Designing a nanobody against Aureicoccus marinus DNA topoisomerase IV

The binder covers a surface made mostly of beta strands, with a few loop residues, where hydrophobic side chains lie among polar and charged ones. This surface belongs to DNA topoisomerase IV from Aureicoccus marinus, and the sequence shown may be a single domain of it.

Target: MVLLVCLSSCVEQPQRNCKDHHTGDYWVIIEQNGKKDSTLISRTEELQIEEYQQRRDTSYLRWLNDCEFVLRMANPKNKQEEKPLRFKIVSSDETSYAFEYSLVKDKGNPLKGVAIKKR

Starting nanobody: EVQLVESGGGTVQPGGSLRLSCEVSGTSFRLVFMGWDRQAPGKQRELVATIDILGVVSYADSVKGRFAISRDKDKNTVYLEMNNLKPEDTAVYYCDVIYISDEDDELGNSWGQGTQVTVSS

All structures and outcomes here come from computation, not from experiment. Residues are numbered sequentially along each chain, not by an antibody scheme. Each mutant is made from the running best, initially the starting nanobody, and compared with it.

1. In the binder's CDR2, Leu54 rests against target Ser92, Asp93, Tyr97 and Ala98. What does phenylalanine in place of Leu54 do? Result: The mutant is predicted to bind better and becomes the running best. The ring keeps those contacts and adds target Ser91 and Ser96, probably because it covers more of the strand surface. Binder Thr50 also gains a hydrogen bond to target Glu31.

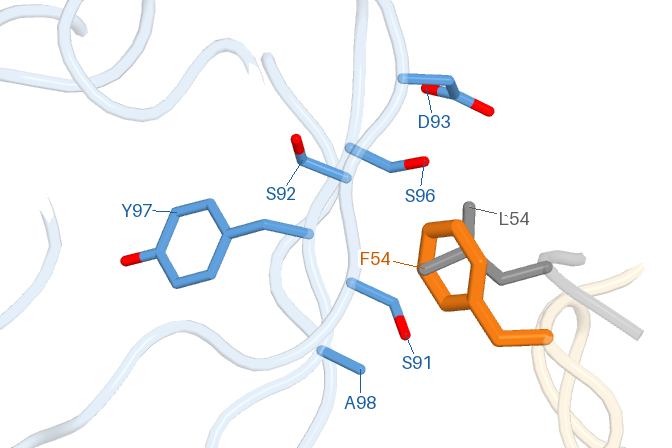
Phenylalanine in place of Leu54, with the old side chain gray, the new one orange, and target Ser91, Ser92, Asp93, Ser96, Tyr97 and Ala98 blue. Each close-up shows one of several predicted models, with close polar atoms joined by dashes; a bond that most other predictions lack is treated as absent in the text.

2. Leu107 in CDR3 lies against target Trp27 and Ile29. How does asparagine in place of Leu107 fare? Result: It brings a large predicted loss. No reliable bound structure emerges, but a polar amide is probably a poor partner for these hydrophobic residues.

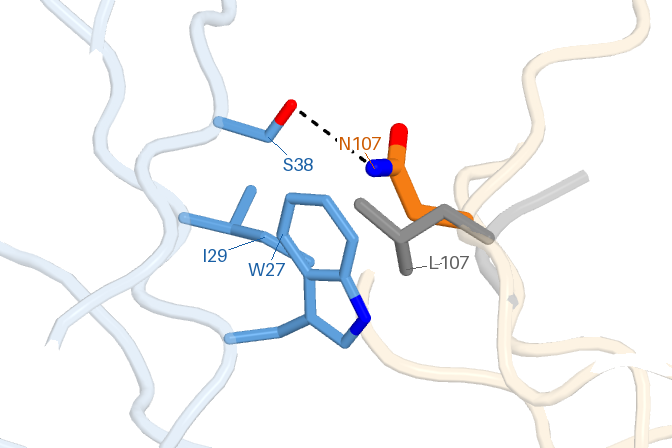
Asparagine in place of Leu107, with target Trp27, Ile29 and Ser38.

3. What about tyrosine in place of Leu107, beside the same target Trp27 and Ile29? Result: This mutant is predicted to bind worse, and its placement is uncertain. The ring may be too bulky for the space that leucine fills.

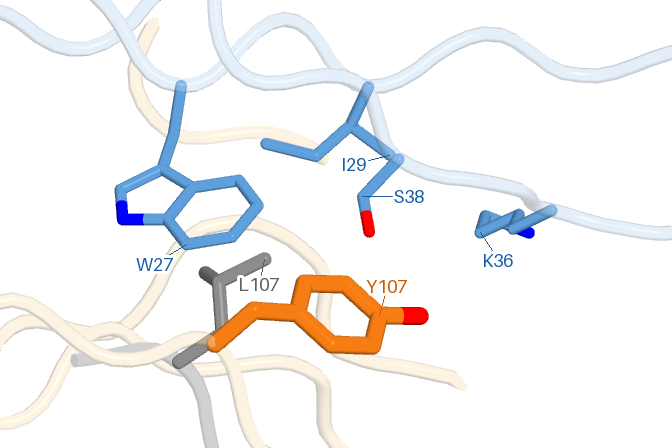
Tyrosine in place of Leu107, with target Trp27, Ile29, Lys36 and Ser38.

4. Thr50 in CDR2 hydrogen-bonds to target Glu31. What follows from tyrosine in place of Thr50? Result: The swap is predicted to be neutral and is not kept. Tyrosine leans on Glu31 without the hydrogen bond, so one contact may offset the other.

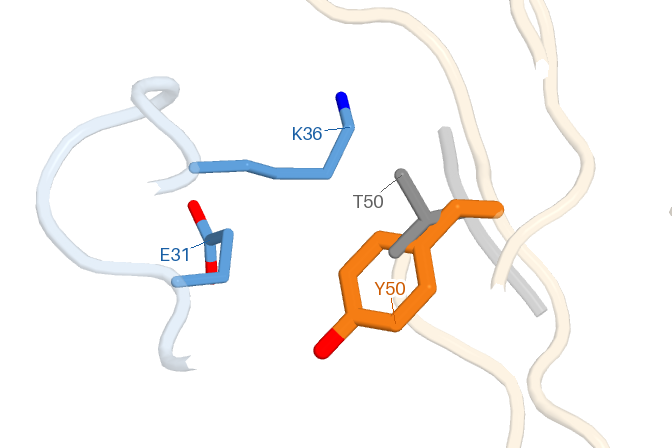
Tyrosine in place of Thr50, with target Glu31 and Lys36.

5. Asp105 in CDR3 makes a backbone hydrogen bond to target Trp27 and touches Lys118 and Arg119, forming a salt bridge with Arg119 and a hydrogen bond to its backbone. What does proline in place of Asp105 do? Result: Predicted binding is about the same, and Asp105 stays. Proline keeps the Trp27 bond and the Lys118 contact, suggesting that the links to Arg119 are dispensable. Elsewhere, the binder gains contacts with target Lys117 and Ile29 and loses some with Glu31 and Gly34.

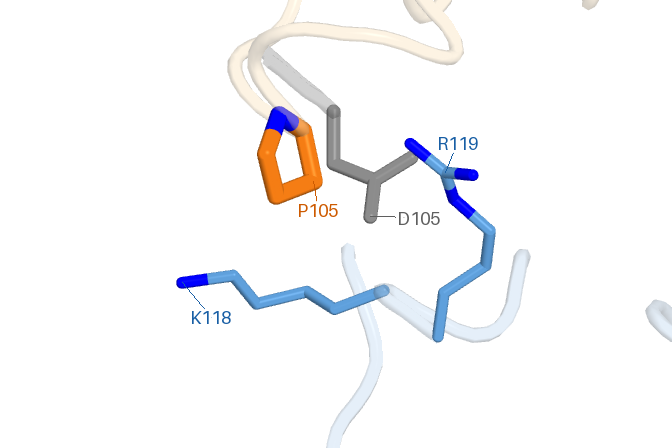
Proline in place of Asp105, with target Lys118 and Arg119.

6. Asp96 in CDR3 only grazes target Lys36. How does phenylalanine in place of Asp96 fare? Result: The swap is predicted to be strongly deleterious, and the complex cannot be modelled with confidence. It may remove a useful attraction to the lysine or crowd neighbouring residues.

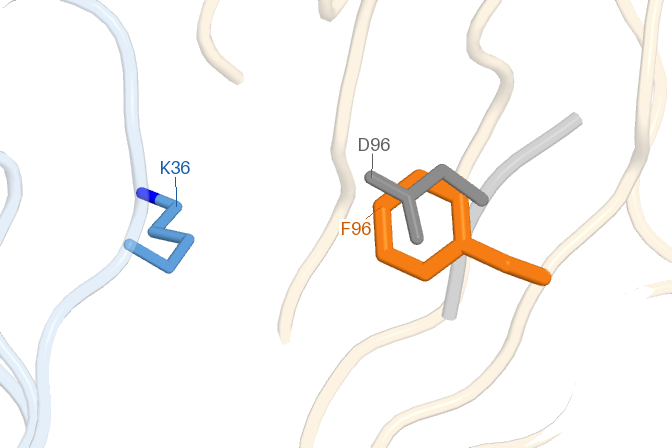
Phenylalanine in place of Asp96, with target Lys36.

7. Binder Asp105 meets target Trp27, Lys118 and Arg119. What happens with asparagine in place of Asp105? Result: There is no clear predicted change, so the running best stands. Asparagine keeps the Trp27 bond, touches Lys118 and hydrogen-bonds to its backbone, while binder Val32 gains contact with target Ile29. The negative charge again appears optional.

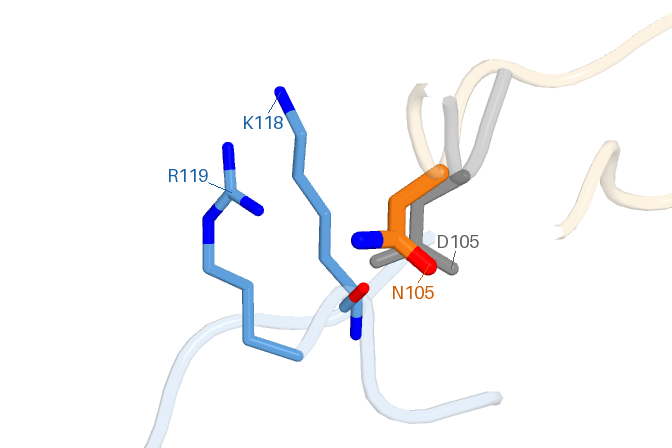
Asparagine in place of Asp105, with target Lys118 and Arg119.

8. Arg30 in CDR1 brushes target Ile116. What does lysine in place of Arg30 do? Result: It is predicted to be neutral and is not carried forward. Lysine just reaches target Thr95, so neither basic side chain seems to contribute much.

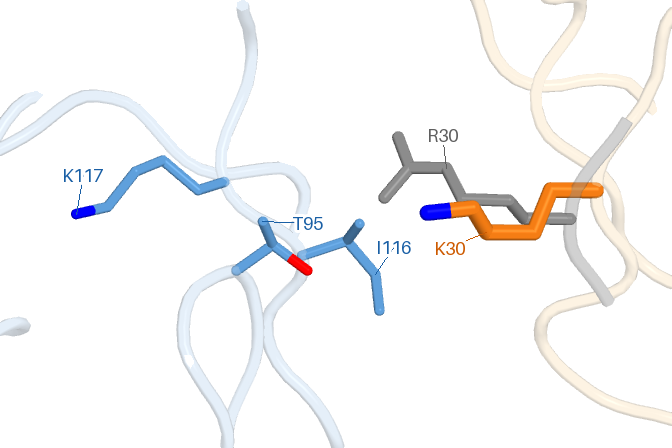
Lysine in place of Arg30, with target Thr95, Ile116 and Lys117.

9. Binder Phe54 covers target Ser91 to Asp93 and Ser96 to Ala98. How does tyrosine in place of Phe54 compare? Result: The mutant is predicted to bind about as well, and Phe54 stays. Tyrosine hydrogen-bonds to Ser96 and to the backbones of Asp93 and Ser96, while binder Leu107 loses contact with target Ile29. The new bonds may only repay the cost of taking the hydroxyl out of water.

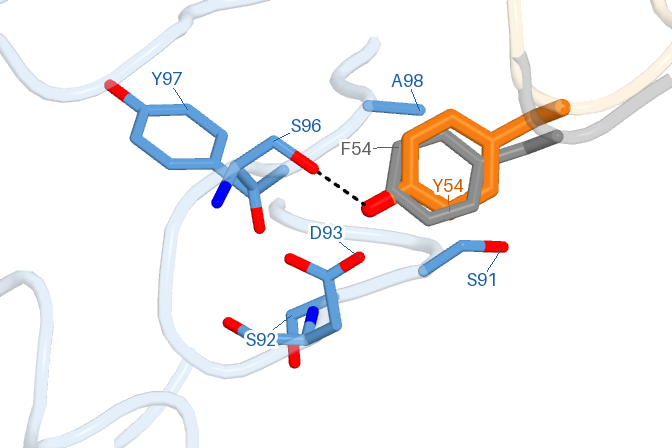
Tyrosine in place of Phe54, with target Ser91, Ser92, Asp93, Ser96, Tyr97 and Ala98.

10. Binder Leu107 sits against target Trp27 and Ile29. What follows from phenylalanine in place of Leu107? Result: It gives a predicted loss, with no dependable bound arrangement. Since both rings and asparagine fall short, leucine's shape probably matters along with its hydrophobicity.

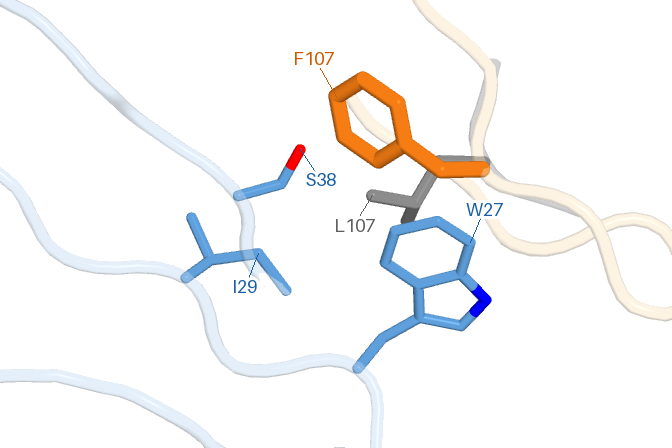
Phenylalanine in place of Leu107, with target Trp27, Ile29 and Ser38.

11. Binder Arg30 has only marginal contact with target Ile116. What does glutamate in place of Arg30 do? Result: The mutant is predicted to bind worse and cannot be placed reliably. A negative charge may be unwelcome here, though the contacts do not explain why.

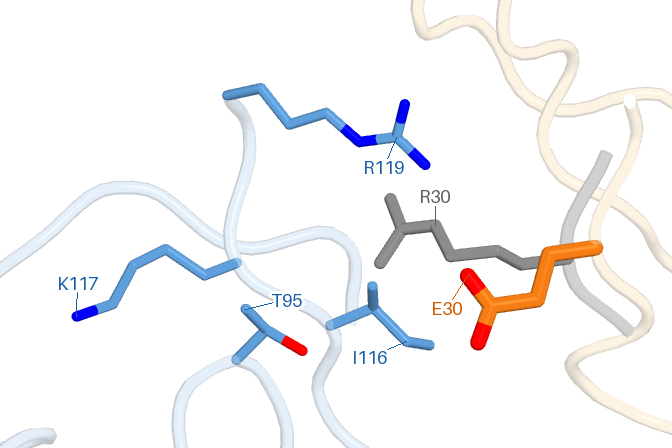
Glutamate in place of Arg30, with target Thr95, Ile116, Lys117 and Arg119.

12. Ile98 in CDR3 lies against target Lys36. How does glutamate in place of Ile98 fare? Result: The swap is predicted to be deleterious, leaving the binding geometry uncertain. Nonpolar contact with the lysine's long side chain may be worth more than a possible charge pair.

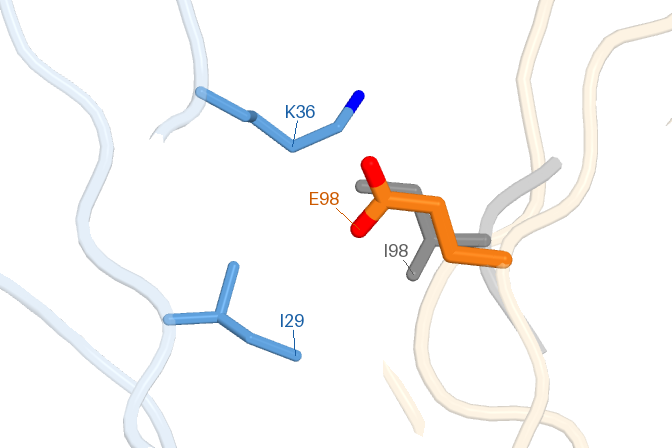
Glutamate in place of Ile98, with target Ile29 and Lys36.

13. Binder Phe54 spans the strand patch around target Ser92 and Tyr97. What happens with asparagine in place of Phe54? Result: The mutant is predicted to bind far worse, and no trustworthy complex emerges. A small polar side chain probably cannot supply the broad coverage of either aromatic ring.

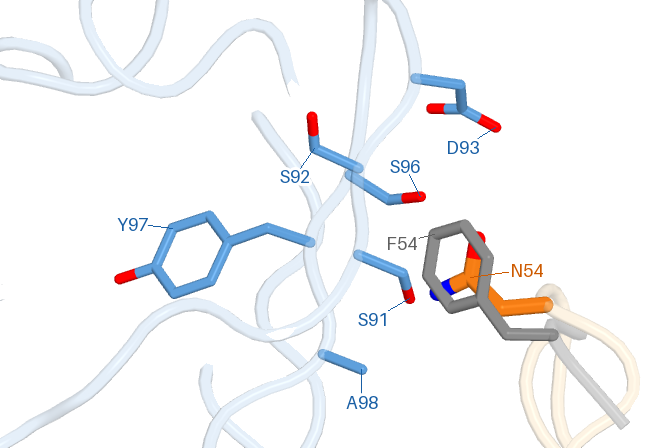
Asparagine in place of Phe54, with target Ser91, Ser92, Asp93, Ser96, Tyr97 and Ala98.

14. Val32 in CDR1 touches target Ile116. What does asparagine in place of Val32 do? Result: The outcome is a predicted loss, and the new contacts are uncertain. An amide likely suits the hydrophobic isoleucine less well than valine does.

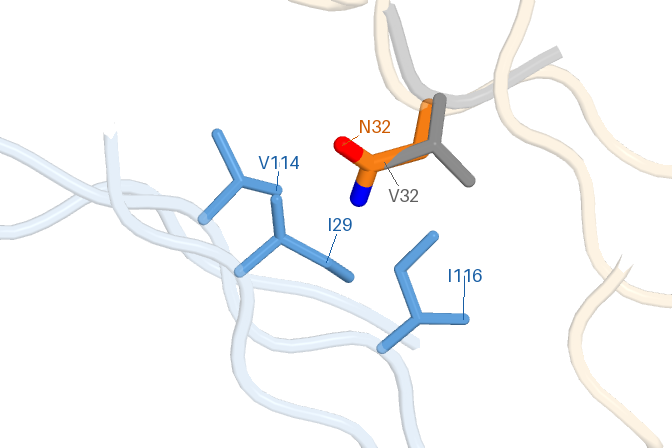
Asparagine in place of Val32, with target Ile29, Val114 and Ile116.

15. Binder Arg30 skims target Ile116. How does tyrosine in place of Arg30 fare? Result: The swap is predicted to be beneficial and joins Phe54 in the running best. Tyrosine settles against Ile116, plausibly giving it a better nonpolar partner. Binder Val32 and Ile98 gain contact with target Ile29, and binder Asp105 adds a backbone hydrogen bond to target Lys118, while binder Phe33 leaves target Val114.

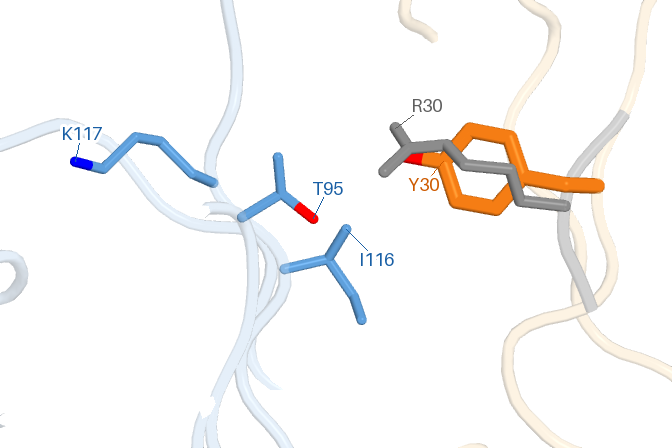
Tyrosine in place of Arg30, with target Thr95, Ile116 and Lys117.

16. Asp52 in CDR2 rests on target Val114. What follows from methionine in place of Asp52? Result: It brings a large predicted gain and is kept. Methionine also touches Val114, and probably suits it better than a partly buried charge. Binder Ile53 now meets target Val114 and Ile116, and binder Val56 reaches target Lys112. Binder Leu47 and Thr50 lose their contacts with target Glu31, and the added backbone bond to target Lys118 disappears.

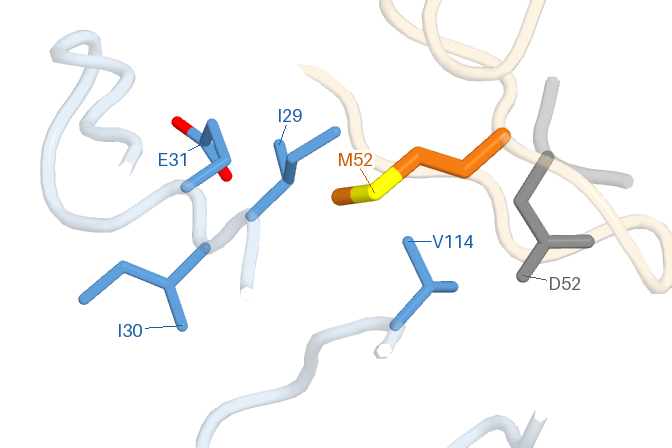
Methionine in place of Asp52, with target Ile29, Ile30, Glu31 and Val114.

The best design overall carries Tyr30, Met52 and Phe54, and is predicted to bind far better than the start, with a confidently modelled interface.

Final nanobody: EVQLVESGGGTVQPGGSLRLSCEVSGTSFYLVFMGWDRQAPGKQRELVATIMIFGVVSYADSVKGRFAISRDKDKNTVYLEMNNLKPEDTAVYYCDVIYISDEDDELGNSWGQGTQVTVSS

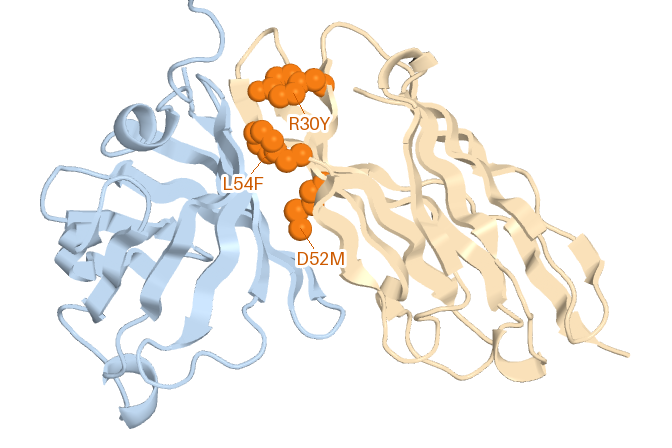
The whole final complex, with the target pale blue, the binder pale orange and the side chains that differ from the start as orange spheres.

The predictions favor nonpolar coverage of the target's strands. On the binder, that means an aromatic ring at position 54 over the patch around target Ser92 and Tyr97, methionine at 52 against target Val114, and tyrosine at 30 against target Ile116. They also favor keeping the binder's aliphatic Val32, Ile98 and Leu107, which together meet target Trp27, Ile29, Lys36 and Ile116, and its Asp96, which forms a salt bridge with target Lys36 in the final model.

Binder position 105 tolerates proline or asparagine, both of which preserve the backbone bond to target Trp27, and position 50 accepts tyrosine. The predictions argue against asparagine at binder positions 32, 54 and 107, glutamate at 30 and 98, and aromatic bulk at 96 and 107.